# Designing a minibinder for 5-hydroxyisourate hydrolase

The target is 5-hydroxyisourate hydrolase, an enzyme of uric acid breakdown. The site spans several of its strands and their adjoining loops, which face a 64-residue, three-helix binder.

Target sequence: MGSEAKHDPKTATLSSHVLDTSLGTPGKALSMKLFVQNEDGSYKALSSHKTNSDGRVKGFPTLVAGVYKLVFDTDGYYKAMNTECFYPECSVVFRTKLGEHYHVPLLVSPFGYTTYRGS

Starting binder: SPAFFEETFNYVAKLSEKEVRKGIRYLRRELKDLKKEGDHEGYRLIKQIYEVFQEGLRKLERRQ

Modelled complex:
């Protein structure tokens, strides 16, 4: 059950969840990095995270309005499983507005990935 | 896409019965959570994956 929490109108919040669709299980212990886009279009690293046993990240920083990128270390994940992966990494670039929550999941396998805005 | 689900099926067909059953258990739980959360797109995608795993299990069981 989600909290009744009202979003702070001065920030945006982020969550993510990794599912390994080739196994049908959470993508646990998968590393990712969060970046924010500068005015010149380049990216500045904000934070690094690793998914828990449920494939979720706890503790993303609160964000402001902007353009962000999540980069998922899918190669490291599959290497730990002795599985070849087509993707050295997977990335998702998304926009945020103040006062909203963004759920940015990754459905990943060695041969494909999908993302969408969840809830 | 149809190609993505076909590749998923081919990969699942290589899993052991234990691995397929583990996936089914997790995917079923995930579908319940997605429905409770109102995550329609996630539910639709995960349901398709779940169906692939169920078919994989049915094939393993027929081979006995």
């Amino acid at each position: 059950m989600g909290s009744e929490a009202k979003h702070d109108p001065k920030t945006a919040t982020l969550s993510s969840h990794v599912l390994d669709t080739s196994l049908g299980t959470p993508g646990k212990a998968l590393s990712m990095k969060l970046f924010v886009q500068n005015e010149d279009g380049s990216y500045k690293a904000l934070s690094s995270h690793k998914t828990n046993s449920d494939g979720r990240v706890k503790g993303f920083p609160t964000l402001v309005a902007g353009v962000y990128k999540l980069v998922f270390d899918t190669d490291g994940y599959y290497k730990a499983m002795n599985t070849e992966c087509f993707y050295p990494e997977c990335s998702v670039v998304f926009r945020t507005k103040l006062g909203e929550h963004y759920h940015v999941p990754l459905l990943v396998s060695p041969f494909g990935y999908t993302t969408y805005r969840g809830s | 896409s149809p190609a993505f689900f076909e590749e998923t099926f081919n990969y699942v067909a290589k899993l052991s019965e234990k691995e397929v059953r583990k996936g089914i258990r997790y995917l079923r739980r995930e579908l319940k959570d997605l429905k409770k959360e109102g995550d329609h797109e996630g539910y639709r995608l995960i349901k398709q994956i779940y169906e692939v795993f169920q078919e994989g299990l049915r094939k393993l069981e027929r081979r006995q």

Every structure and binding outcome here is computed, not measured. Each mutant is made from the baseline, the best design so far, and compared with it. Changes always name binder residues.

## Helix 2 and its neighbours

If the baseline acquires E19R and G42R, which way does binding move? Sharply downward, the prediction says. On helix 2, position 19 only grazes target L23 either way. On helix 3, R42 gains a hydrogen bond to target Y116, but binder I46 loses target L19 and L107. A long side chain replacing glycine may prop this hydrophobic patch apart.

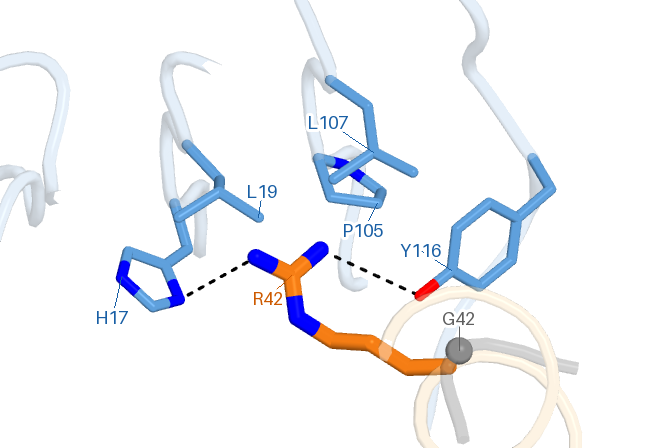
G42R near target L19, L107 and Y116, with the old side chain gray, the new one orange and target residues blue. Throughout, dashed lines are the polar contacts of just the one model drawn; a bond that most other predictions lack is treated as absent in the text.

Can the E7D, Y26R mutant out-bind the baseline? No, it is predicted to fall short. On helix 1, D7 still meets target F111. Binder Y26 hydrogen-bonds to target H17 and covers target L19, T25 and P26, whereas arginine keeps only T25, perhaps a poor substitute for a broad ring.

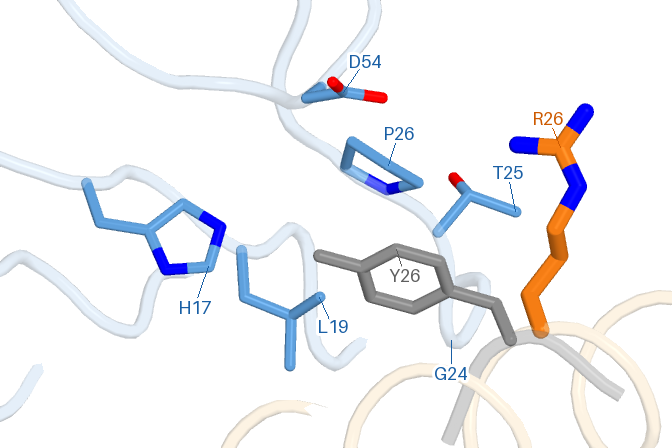
Y26R with target H17, L19, T25 and P26.

Is E19L with K22L a good or bad idea for binding? Neither, as modelled binding holds steady. The helix 2 leucines do what the charged residues do, skimming target L23 and resting against target T25. Binder Y26 loses target H17 and L19 without evident net cost.

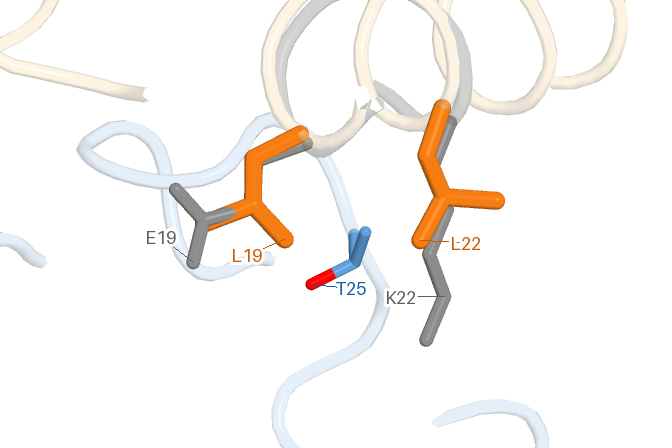
K22L and E19L with target T25.

## Hydrophobic contacts across the helices

What do F4Y and L45M do to affinity? Predicted affinity decreases. On helix 1, Y4 trades target F111 for a hydrogen bond to target T21. On helix 3, M45 keeps target L107 and Y116 and adds T114. These contacts do not readily explain the drop.

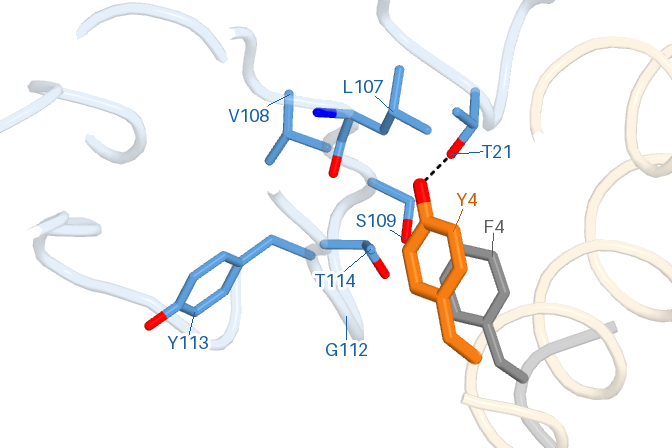
F4Y with target T21, L107 and G112.

Do Y11I, L27Q, E37L and I46S compromise binding? Yes, in the prediction they do. I11 loses target P110, Q27 hydrogen-bonds to the backbone of target G24, and L37 stays peripheral. Small, polar S46 gives up isoleucine's packing against target L19 and L107, one plausible cause among four changes.

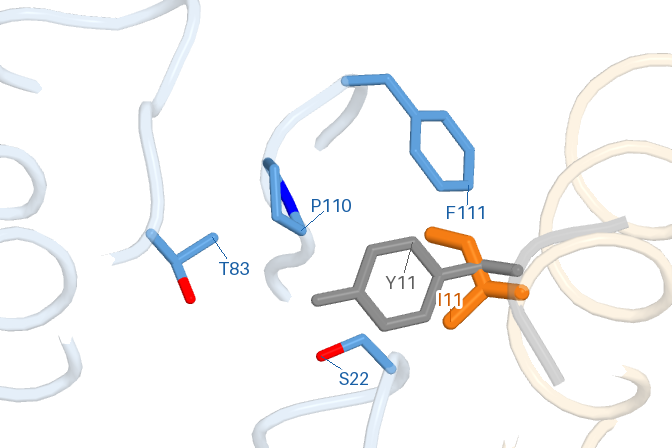
Y11I with target S22, P110 and F111.

## Around the target's C-terminal loop

Is the L27T, D39Y mutant predicted to bind more strongly? No, it appears far weaker. T27 keeps leucine's contact with target G24, while Y39, in the loop before helix 3, adds target H103 and S119 to G118. The contacts leave the loss unexplained, and show that touching more residues need not help.

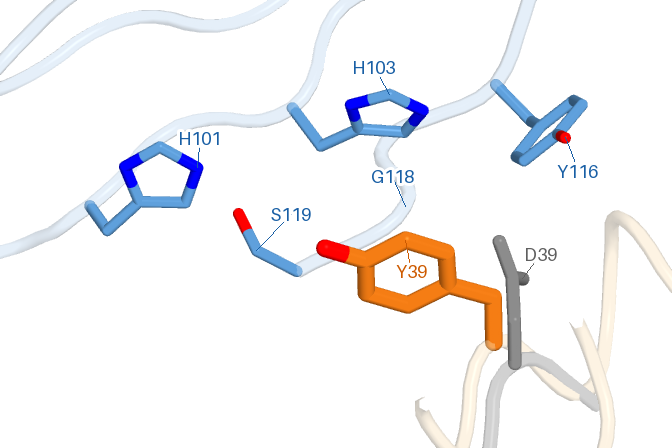
D39Y with target H103, G118 and S119.

Suppose helix 3 takes on E41I and Q48R: where does binding go? Upward, by prediction, and this mutant becomes the baseline. I41 lies against target Y116 as glutamate does, R48 has no lasting target contact, and binder D39 gains packing and a hydrogen bond with Y116. A nonpolar neighbour may suit that ring better, though neither change is tested alone.

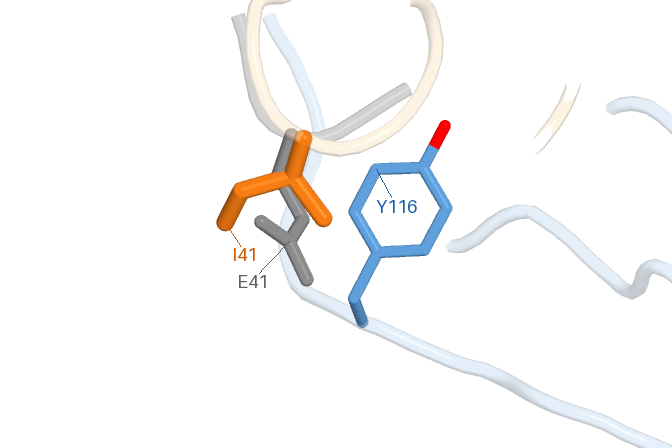
E41I with target Y116.

## Along target S22 to T25

Can a mutant with G23Q and I41T beat the baseline? No, it is predicted to fall far short, and it cannot be placed reliably on the target. Binder G23, on helix 2, sits close to target L23, G24 and T25, so glutamine may not fit. Threonine also offers target Y116 less nonpolar surface.

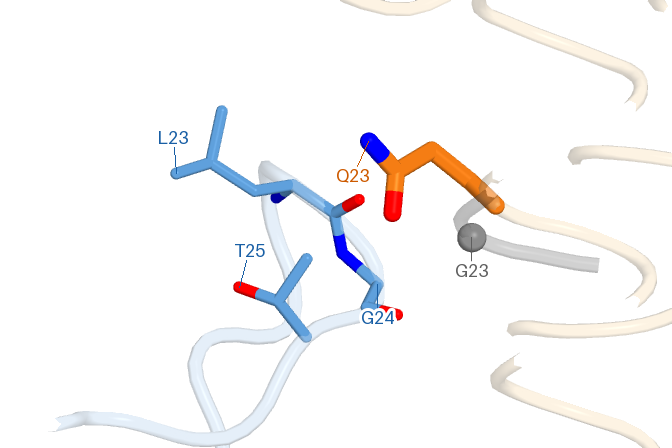
G23Q with target L23, G24 and T25.

Are Y11V and K22S helpful or harmful? Neither, with computed binding about level. V11 keeps target S22 and F111 but loses P110, and S22 of the binder lets go of target T25. Those contacts may be dispensable, or offset as binder Y26 reaches target G24 and binder E30 reaches target L19.

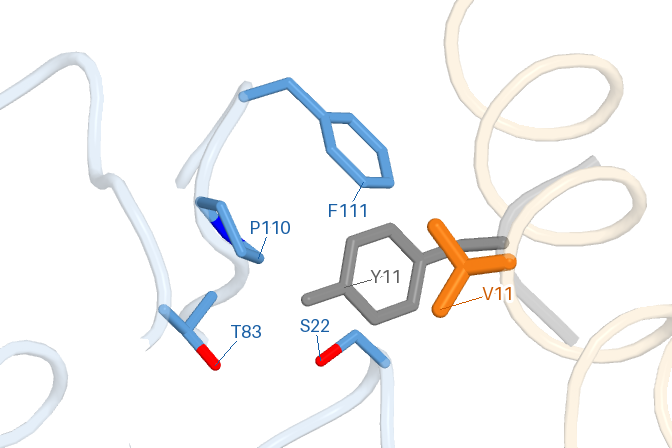
Y11V with target S22, P110 and F111.

How do T8S and G23S affect affinity? They have no discernible predicted effect. S8 loosens helix 1's contact with target F111, and binder K22 leaves target T25. Meanwhile S23 hydrogen-bonds to the backbone of target L23 and meets target G24, so position 23 seems to have room for a small side chain.

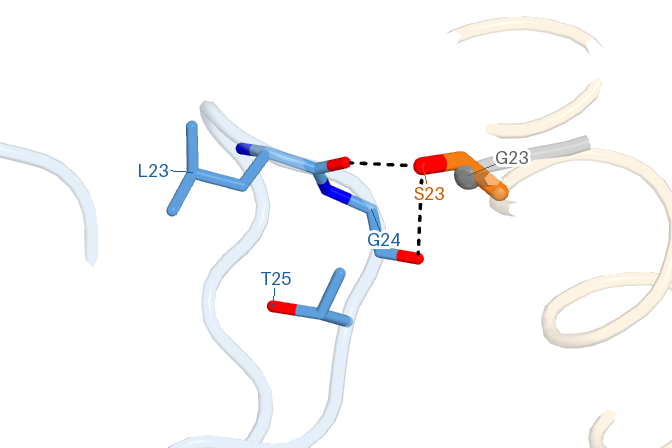
G23S with target L23, G24 and T25.

## Helix 1, the binder loop and helix 3

Does combining E7L, K22I, E30I and D39L weaken binding? Yes, severely in the prediction, which finds no trustworthy arrangement for the complex. Four charged residues turn hydrophobic, and leucine cannot reproduce the aspartate's hydrogen bond to target Y116, but no single change can be blamed.

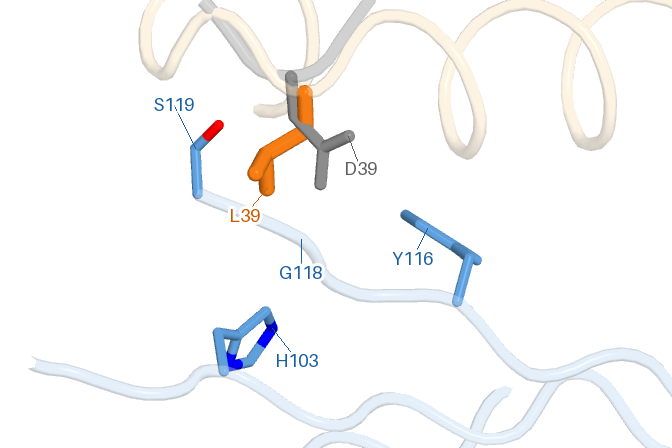
D39L laid onto the earlier design's pose, with target H103, Y116, G118 and S119.

Is tighter binding expected from F4L with D39I? No, it looks weaker. L4 keeps target F111 but loses G112. I39 touches target G118 in place of aspartate's hydrogen bond and packing with target Y116, which suggests that the loop is better served by a small polar residue.

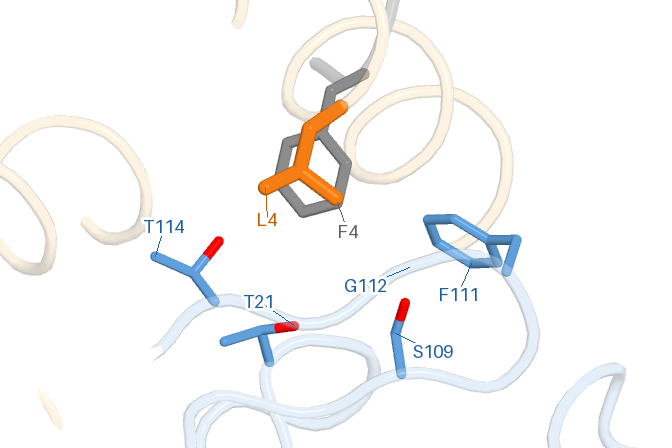
F4L with target T21, F111 and G112.

Were the baseline to gain E7D, E30L, I41M and F53Y, where would binding head? Probably nowhere, as the prediction stays flat. The hydroxyl added at 53, on helix 3, allows hydrogen bonds to the target backbone from T21 to G24. D7 bonds to target S109, L30 meets target H17, and M41 keeps target Y116. Losses may cancel these gains: binder F4 and Y11 leave target F111, and binder D39 loses its bond to Y116.

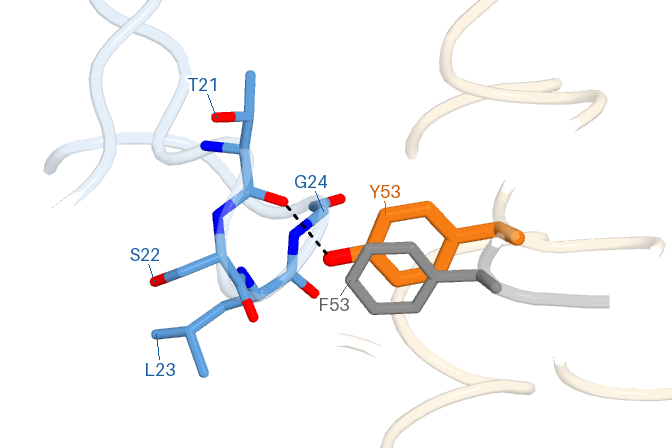
F53Y with target T21, S22, L23 and G24.

Can F4L paired with E7S out-bind the baseline? Yes, it is predicted to, and both changes are carried forward. Where phenylalanine touches target F111 and G112, L4 nestles among target T21, L107, V108, G112, Y113 and T114. S7 hydrogen-bonds to target S109 and the F111 backbone, and binder T8 to target T21, although binder D39 loses target Y116.

Leucine does not sit this way in the mutant with D39I. Shortening residue 7 may let helix 1 settle onto the strands, so that the value of one change depends on its partner.

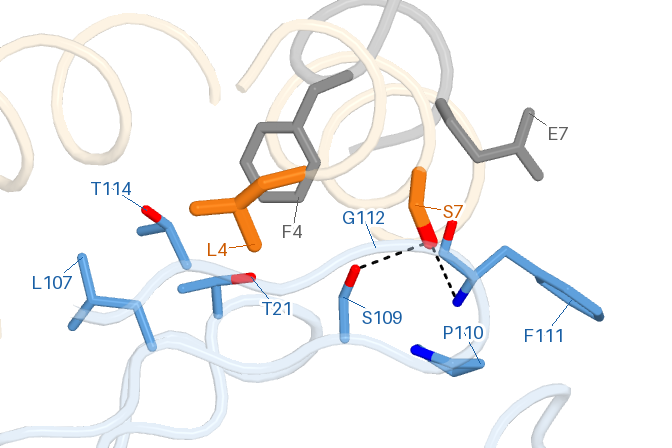
F4L and E7S, with the old binder laid onto the new pose, near target T21, L107, S109 and F111.

Is Y11L with G38S a good or bad move? A bad one, since predicted binding drops. L11 retains target S22 and P110, and loop residue 38 still just brushes target S119. However, binder S7 loses its bond to target F111, T8 its packing with target T21, and L15 its contact with target L23, suggesting a less snug helix 1.

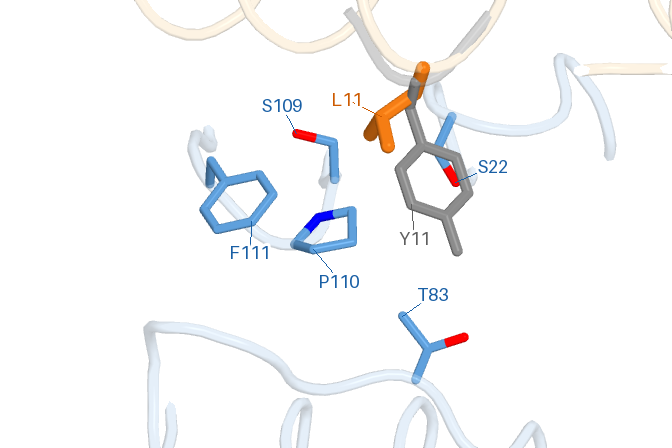
Y11L with target S22, P110 and F111.

## Over target H17 to S22

What is the effect of E37A and I49V on affinity? None that the prediction can distinguish. Position 37, ending helix 2, remains at the fringe of target S119. On helix 3, valine preserves isoleucine's contact with target T21, so a smaller branched side chain appears sufficient.

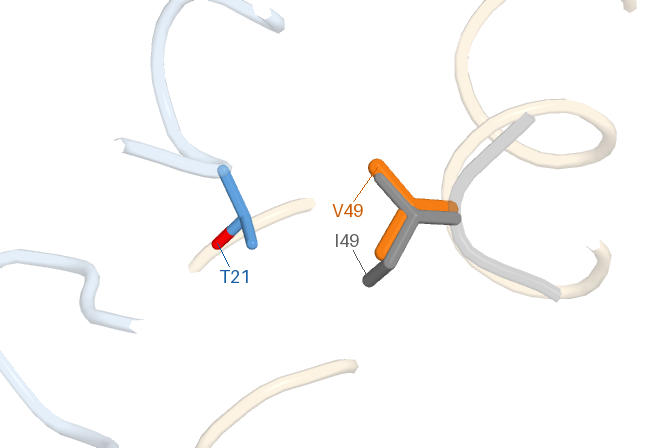
I49V with target T21.

Do Y26N and E30D cost the binder anything? No, modelled binding matches the baseline. N26 gives up target H17, L19 and P26, but keeps T25 and hydrogen-bonds to the target G24 backbone. Position 30 is marginal either way. The new bond may compensate for the ring, something the earlier arginine does not supply.

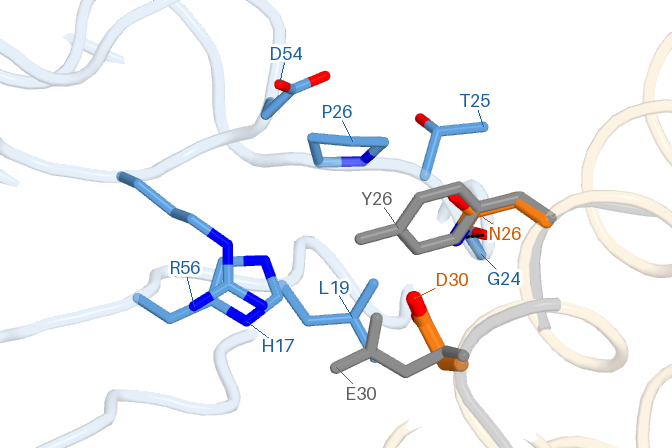
Y26N and E30D with target H17, L19, G24 and T25.

Is the L4V, Y11F mutant predicted to hold on more tightly? No, it appears weaker. F11 adds target F111, but V4 keeps none of leucine's contacts, and binder S7 loses its bond to the F111 backbone. Valine is probably too short to reach the target strands.

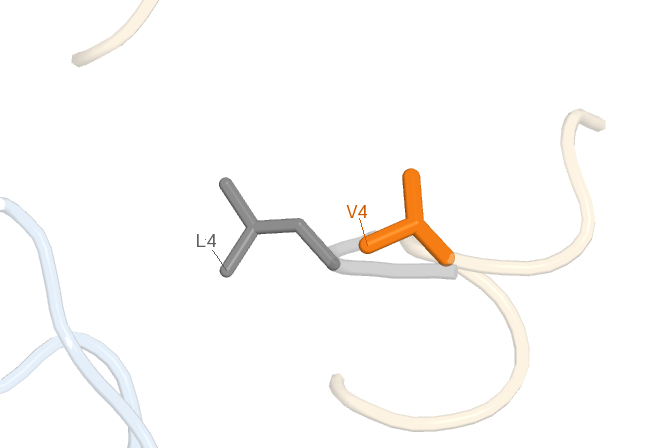
L4V, with the old binder laid onto the new pose and no target residue near enough to draw.

If Y11Q, K36N, I46V and G56Q arrive together, which way does binding shift? Upward, according to the prediction, making this the baseline. Q11 keeps target S22 and P110, V46 eases away from target L107, and N36 and Q56 make no persistent target contact. Elsewhere, binder L27 gains target L19, and binder D39 recovers its hydrogen bond and packing with target Y116. The benefit may be indirect and cannot be assigned to one change.

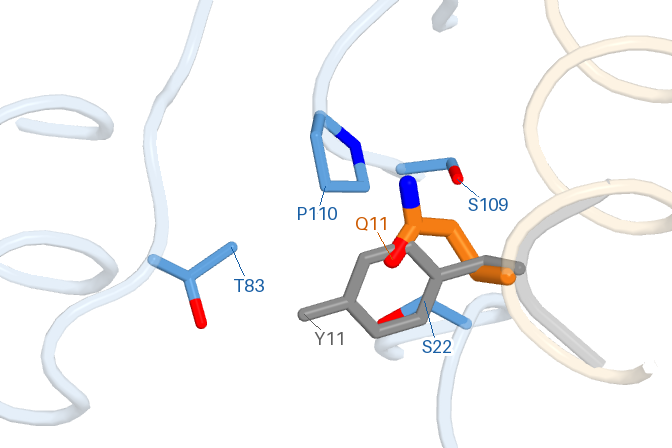
Y11Q with target S22, S109 and P110.

## The whole interface

The best design carries F4L, E7S, Y11Q, K36N, E41I, I46V, Q48R and G56Q. It is predicted to bind far better than the start, with a confidently modelled interface.

Final binder: SPALFESTFNQVAKLSEKEVRKGIRYLRRELKDLKNEGDHIGYRLVKRIYEVFQEQLRKLERRQ

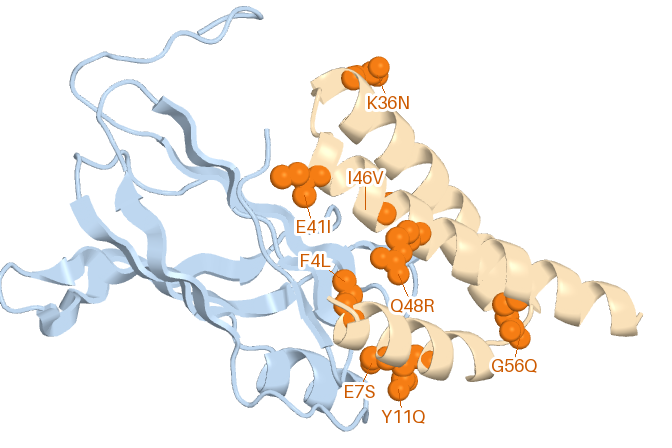
The final complex, with the target pale blue, the binder pale orange and side chains that differ from the start as orange spheres.

On helix 1, the predictions favor leucine at 4, reaching the target strands around L107 and Y113, together with small hydroxyl residues at 7 and 8 that bond to target S109, F111 and T21. Position 11 need not be aromatic.

Across the middle, they favor nonpolar cover: binder L15 and F53 on target L23, L27 on target L19 and G24, L45 on target L107 and Y116, and isoleucine or valine at 49 on target T21. Binder position 26 accepts tyrosine or asparagine beside target T25. At target Y116, the preferred pairing is a hydrogen-bonding aspartate at 39 and a hydrophobic residue at 41.

The predictions disfavor mutants with long side chains replacing binder G23 or G42, hydrophobic or aromatic residues at 39, polar residues at 27, serine at 46, arginine at 26, or valine or tyrosine at 4. Each of these is tested alongside other changes, so treat them as cautions rather than rules.